Client: Which surface does my nanobody cover on its target, a Prevent-host-death family protein from Actinomycetes?

The target sequence: MITEEHVRDLLRPRDDEPVLVVVSGRARVIPASDLDTGDFRGALEVASAKDLERRIGTGSPSDQDITTLAGVLNTTVAELGA

The starting nanobody: EVQLVESGGGLVQPGGSLRLSCAASGFSLGFDDMIHWVRRAPGKGEELVARIILLNEVTYYADSVKGRFTISADISKNTAYLQMNSLRVEDTAVYYCARSSAFTGSGDPYPDDTHWGQGTLVTVSS

Predicted complex (target, then binder):
Amino acid sequence: MITEEHVRDLLRPRDDEPVLVVVSGRARVIPASDLDTGDFRGALEVASAKDLERRIGTGSPSDQDITTLAGVLNTTVAELGA
Amino acid sequence: EVQLVESGGGLVQPGGSLRLSCAASGFSLGFDDMIHWVRRAPGKGEELVARIILLNEVTYYADSVKGRFTISADISKNTAYLQMNSLRVEDTAVYYCARSSAFTGSGDPYPDDTHWGQGTLVTVSS
């Protein structure tokens, strides 16, 4: 399940263009370069920091924005797993 | 006032195409919105046709329309669309768009905060 901590990790300043994935029933925030490698083969990509920043703008999201994003991303996982 | 206005319906022959639009007015579509297309045919109940999560454009389609219909949205135009190709007589219905919150985790097209349009008629007939 996607938590506010996952969203905060996804959106904090980083050099590695992180993505949020689900693999083996667990949500993980990983560098984009780790997609389709090793333990992340077959991982379901749910969101990327780059796409989220492009859609919601750059800057510090509010606590309310973080909560809303976690909810929408959990809805997204449900749609992708259905 | 807050409105969703559907347009693009009409009479079309089997095998034809139509593009429906759902324009939001009085409010802006946001990343936490989900847009649904629902249809109601004579003698049948409501059928969820398609929906899209605006944050990431993740979609759902009813089995009856997969491969023929495409839902999309353009937030800059405050509008969602349903492209209907390879239309069949059984696609004849009034098509409604609806907006709901993606935050509430709804696979349910009718959560408490759902806004509905007035509908647009699509008739597929020879």

Consultant: It covers a helical surface running from target Leu52, Arg55 and Ile56, across the hydrophobic Leu69 and Val72, to the polar Thr75, Thr76 and Glu79. All structures and rankings here are predictions, with no experimental support. Numbering is sequential along each chain and follows no antibody scheme.

Client: What does p.Arg51Tyr, in the binder's CDR2, do?

Consultant: It ranks far worse than the start. Arg51 forms a salt bridge with target Glu79, whereas the tyrosine variant cannot be placed reliably on the target. Losing the positive charge opposite that carboxylate is a likely cause.

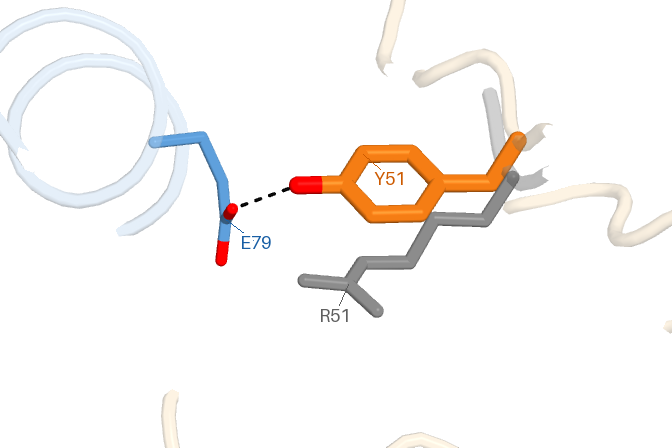
The change p.Arg51Tyr beside target Glu79, with the old side chain gray, the new one orange and the target blue. Each close-up shows one of several predicted models, with close polar atoms joined by dashes; the description keeps to bonds found in a majority of the models.

Client: And p.Leu54Thr, in the same loop?

Consultant: Predicted affinity hardly moves, so the start remains the running best. Both side chains only graze target Arg55, leaving little packing to lose.

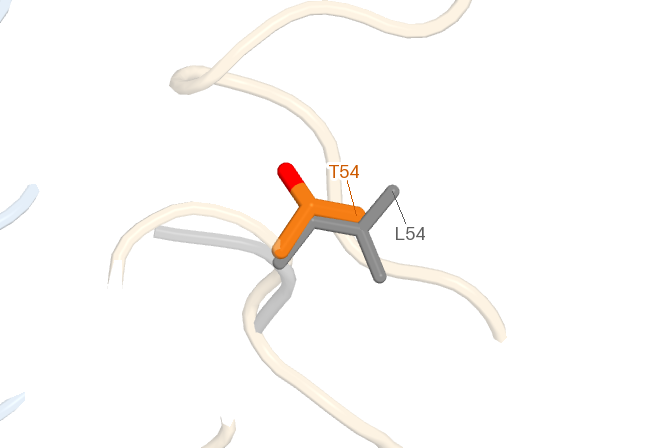
A close view of p.Leu54Thr.

Client: How does p.Leu55Phe fare next door?

Consultant: It comes out far behind in the prediction. Binder Leu55 nestles against target Leu52, Leu69, Val72 and Leu73, with a backbone hydrogen bond to target Arg55. Phenylalanine yields no dependable binding arrangement. It is hydrophobic too, but its broad ring probably does not fit.

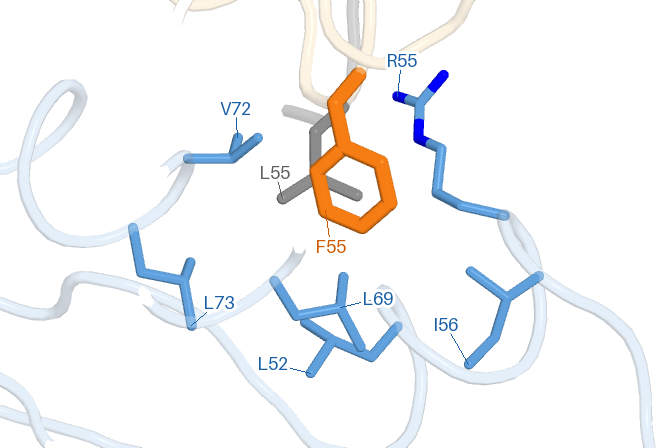
The change p.Leu55Phe among target Leu52, Arg55, Ile56, Leu69, Val72 and Leu73.

Client: What about p.Leu55Pro?

Consultant: This also ranks far worse, and the modelled complex is again uncertain. Proline lacks leucine's reach and constrains the backbone, so it may spoil both the packing and the loop's shape. Leu55 stays.

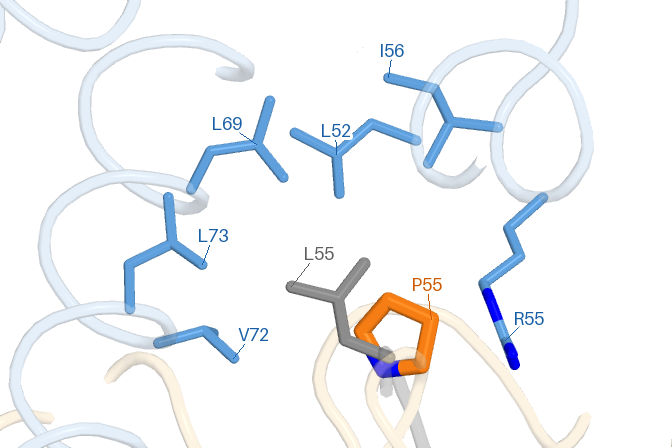
The p.Leu55Pro variant overlaid on the earlier pose, near target Leu52, Leu69, Val72 and Leu73.

Client: In CDR3, what comes of p.Gly107Thr?

Consultant: Predicted affinity rises, and this variant becomes the running best. Glycine has no lasting contact with the target, while threonine rests against target Glu79. That added surface plausibly explains the gain, although a few contacts elsewhere also shift.

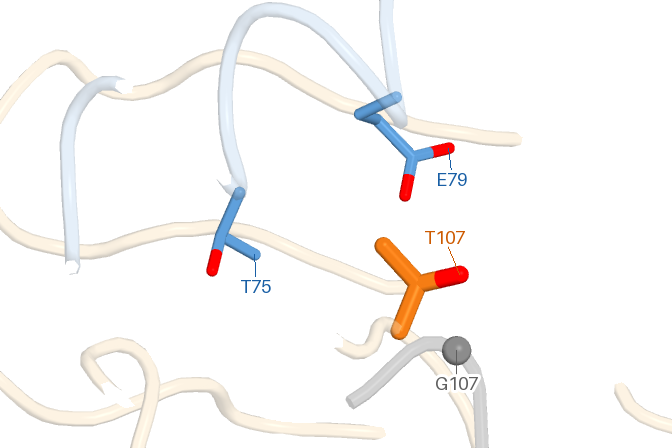
The change p.Gly107Thr with target Thr75 and Glu79.

Client: On that background, how does p.Leu54Tyr in CDR2 compare?

Consultant: It ranks worse and is not kept. Where leucine only brushes target Arg55, the tyrosine residue gains a backbone hydrogen bond to it, so the contacts do not explain the decline.

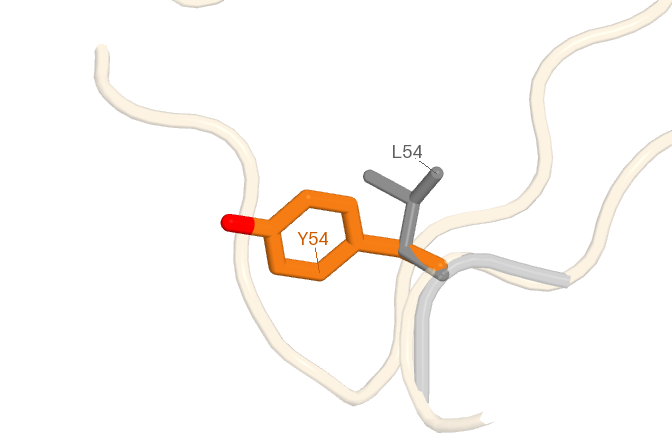
A close view of p.Leu54Tyr.

Client: What happens with p.Phe103Ala in CDR3?

Consultant: It comes out ahead in the prediction and joins Thr107 in the running best. Phenylalanine lies against target Thr68 and Gly71. Alanine keeps only the Thr68 contact, but binder Gly105 gains a hydrogen bond to target Gly71, backbone to backbone. Removing the ring may let the loop settle closer to the helix.

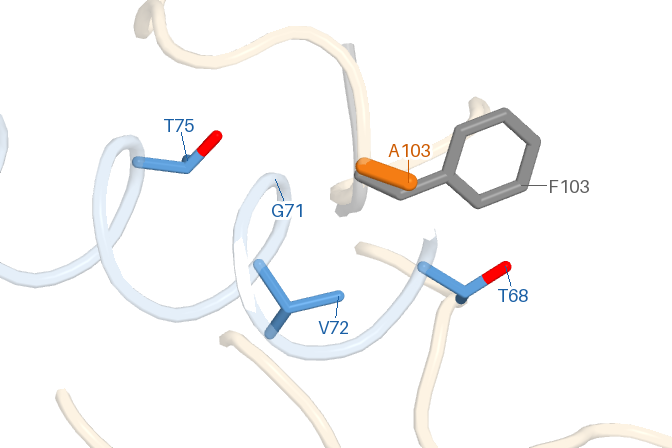
The change p.Phe103Ala facing target Thr68, Gly71, Val72 and Thr75.

Client: And p.Phe31Trp, in CDR1?

Consultant: The modelled interaction gets stronger, so this change is carried forward too. Both rings lean on target Ile56, Thr68 and Leu69. The larger indole presumably covers this mostly nonpolar patch more fully.

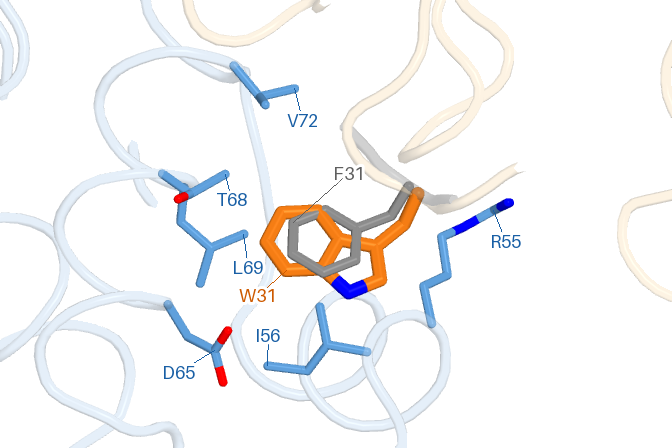
The change p.Phe31Trp with target residues including Ile56, Thr68 and Leu69.

Client: Does the adjacent p.Asp32Asn make a difference?

Consultant: It ranks about level, and Asp32 stays. The two similarly shaped side chains both touch target Thr68, which suggests that the negative charge matters little here.

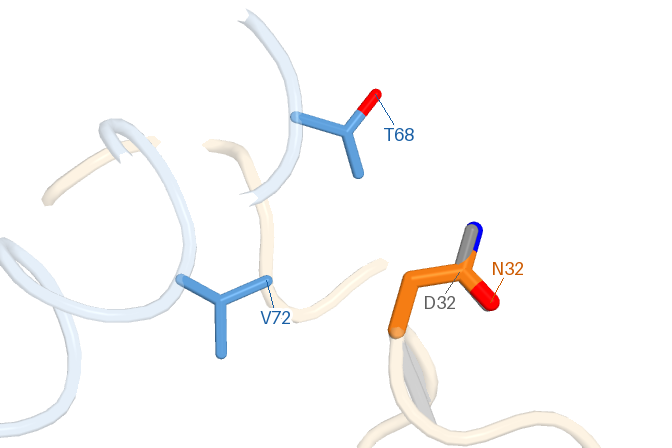
The change p.Asp32Asn near target Thr68 and Val72.

Client: What is the result of p.Ala102Val in CDR3?

Consultant: Predicted affinity falls sharply. Alanine sits against target Val72 and makes a backbone hydrogen bond to target Thr75. Valine keeps the first contact but loses the bond, perhaps because its two extra methyl groups push the backbone away from the helix.

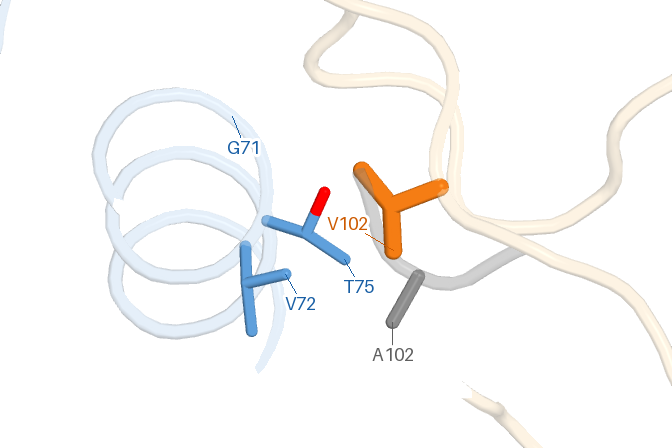
The change p.Ala102Val opposite target Gly71, Val72 and Thr75.

Client: How about p.Ala103Ser?

Consultant: It is computed to be about neutral, so alanine remains. Serine meets target Thr68 as alanine does, and its hydroxyl brings no evident benefit.

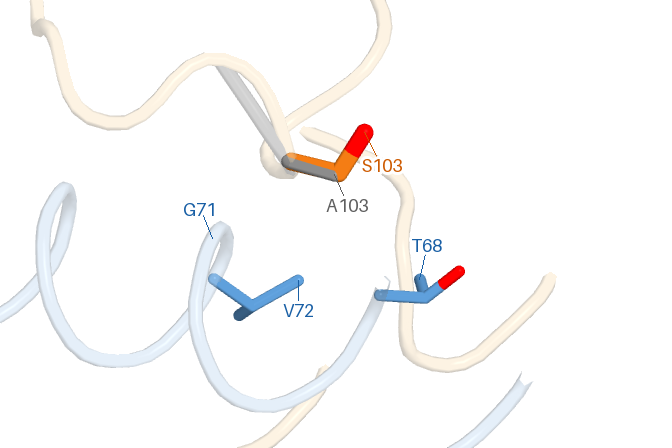
The change p.Ala103Ser beside target Thr68, Gly71 and Val72.

Client: Back in CDR1, where does p.Trp31Ile rank?

Consultant: Far worse than the running best. Tryptophan spans target Ile56, Thr68 and Leu69, while isoleucine reaches only Ile56. Hydrophobicity alone seems insufficient without the breadth of an aromatic ring.

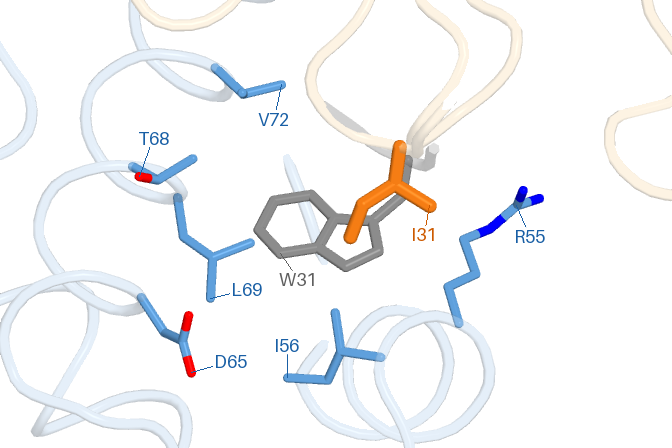
The change p.Trp31Ile with target residues including Ile56, Thr68 and Leu69.

Client: What does p.Arg51Lys do in CDR2?

Consultant: The modelled interaction holds steady, and arginine is retained. Lysine preserves the salt bridge to target Glu79 and also lies against it. Binder Val58 and Thr107 lose touch with Glu79, and binder Glu57 loses the salt bridge it makes to target Arg55 in the running best. Set beside the tyrosine result, this points to positive charge as the main need at position 51.

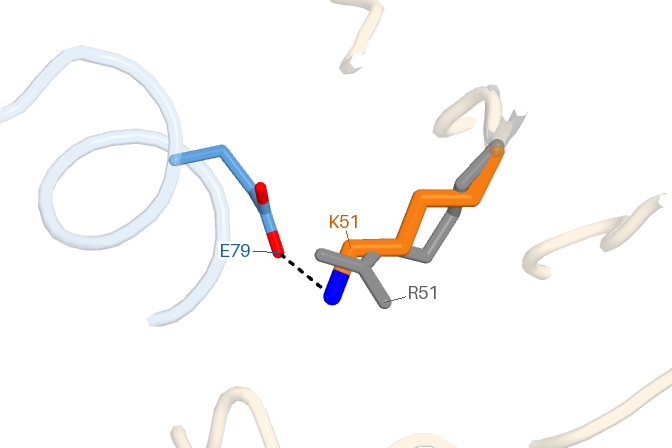
The change p.Arg51Lys next to target Glu79.

Client: And p.Asp112Glu, further along CDR3?

Consultant: The ranking is essentially unchanged, as is the running best. Neither acid makes a consistent contact with the target, so the extra length has nothing obvious to engage.

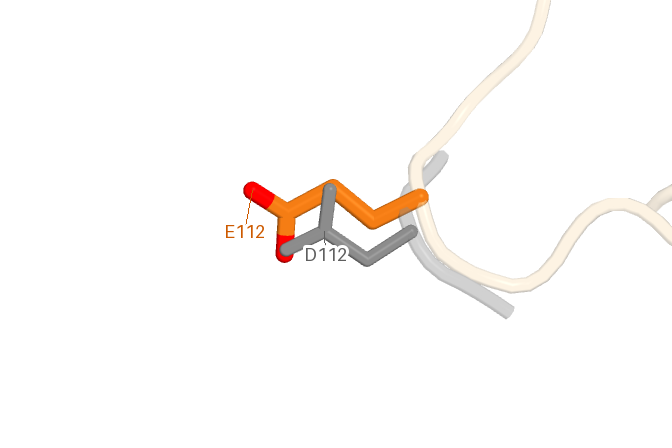
A close view of p.Asp112Glu.

Client: How does p.Ala102Ile come out?

Consultant: It is computed to be strongly unfavorable. Isoleucine only skims target Val72 and Thr75, giving up alanine's packing and hydrogen bond. The backbone bonds from binder Gly105 to target Gly71 and Thr75, and from binder Ser106 to Thr75, disappear too. As with valine, a branched side chain appears to pry the loop off the helix.

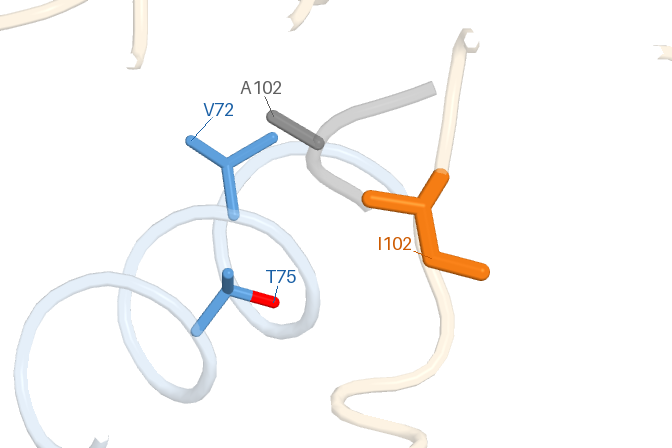
The change p.Ala102Ile facing target Val72 and Thr75.

Client: What about p.Ser106Gly, in the same loop?

Consultant: It comes out about even in the prediction and is not adopted. Serine's backbone hydrogen bond to target Thr75 gives way to a faint contact, and binder Gly105 loses both of its bonds. These bonds therefore look dispensable.

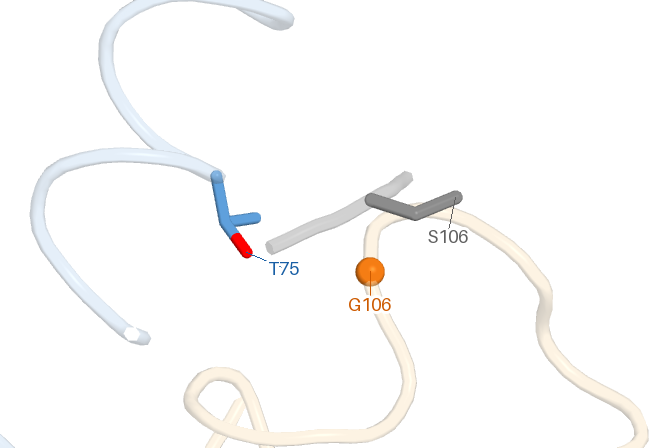
The change p.Ser106Gly near target Thr75.

Client: What follows from p.Ala103Gly?

Consultant: Predicted affinity stays much the same, and Ala103 is kept. Glycine trades alanine's packing against target Thr68 for glancing contacts with Thr68, Gly71 and Val72. Binder Trp31 meanwhile picks up target Asp65 and Val72, which may compensate.

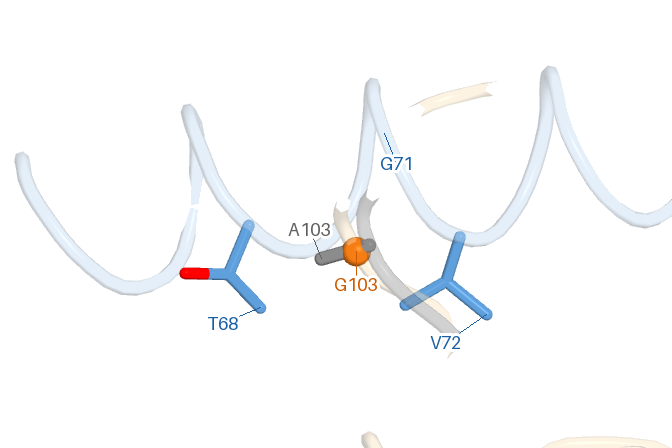
The change p.Ala103Gly with target Thr68, Gly71 and Val72.

Client: How does p.Gly105Leu compare?

Consultant: It ranks alongside the running best without replacing it. Glycine's backbone bonds to target Gly71 and Thr75 go, as do a few contacts elsewhere. Leucine lies against Thr75 instead, possibly offsetting those losses.

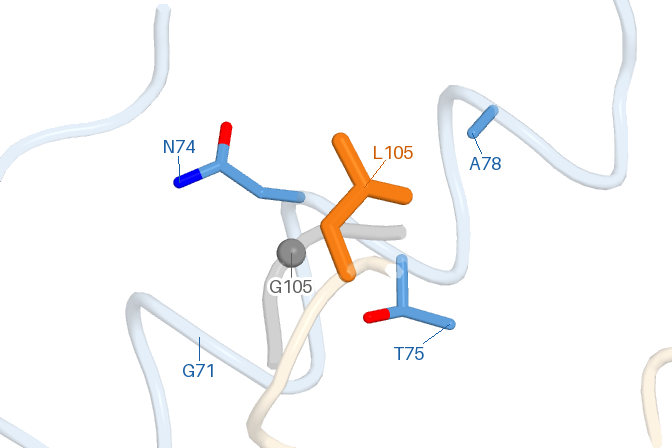
The change p.Gly105Leu among target Gly71, Asn74, Thr75 and Ala78.

Client: And p.Thr107Pro?

Consultant: The modelled interaction is about as strong as before, so threonine stays. In the running best it touches target Ala78 and Glu79; proline covers both and adds Thr75. The benefit over glycine thus seems to come from a compact side chain, with no need for a hydroxyl.

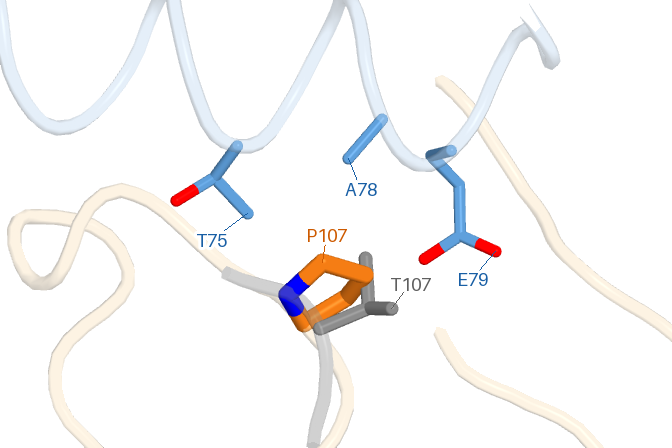
The change p.Thr107Pro beside target Thr75, Ala78 and Glu79.

Client: Which design is best overall?

Consultant: The variant carrying p.Phe31Trp/p.Phe103Ala/p.Gly107Thr. It ranks far better than the start, and its interface is predicted with confidence.

Its sequence: EVQLVESGGGLVQPGGSLRLSCAASGFSLGWDDMIHWVRRAPGKGEELVARIILLNEVTYYADSVKGRFTISADISKNTAYLQMNSLRVEDTAVYYCARSSAATGSTDPYPDDTHWGQGTLVTVSS

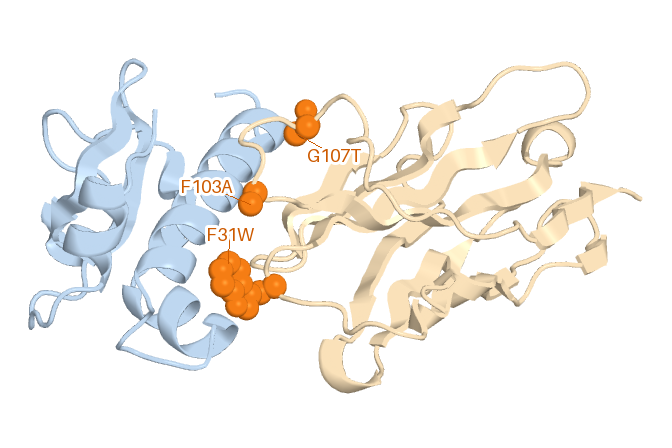
The whole final complex, with the target pale blue, the binder pale orange and side chains that differ from the start as orange spheres.

Client: So what does this target want from a binder?

Consultant: The predictions favor two closely fitted hydrophobic anchors: a broad aromatic at binder position 31, preferably tryptophan, over target Ile56, Thr68 and Leu69, and leucine at 55 against target Leu52, Leu69 and Val72. They also favor arginine or lysine at binder position 51 to pair with target Glu79.

In CDR3, they favor small residues where the loop runs along the helix: alanine at 102, against target Val72 and Thr75, and alanine, serine or glycine at 103. Threonine or proline at 107 extends the contact to target Ala78 and Glu79. Binder positions 32, 105, 106 and 112 each tolerate the one alternative tried.

The choices predicted to weaken binding are isoleucine at 31, tyrosine at 51 or 54, phenylalanine or proline at 55, valine or isoleucine at 102, and phenylalanine at 103. Added bulk appears to pay only where the target has room for it.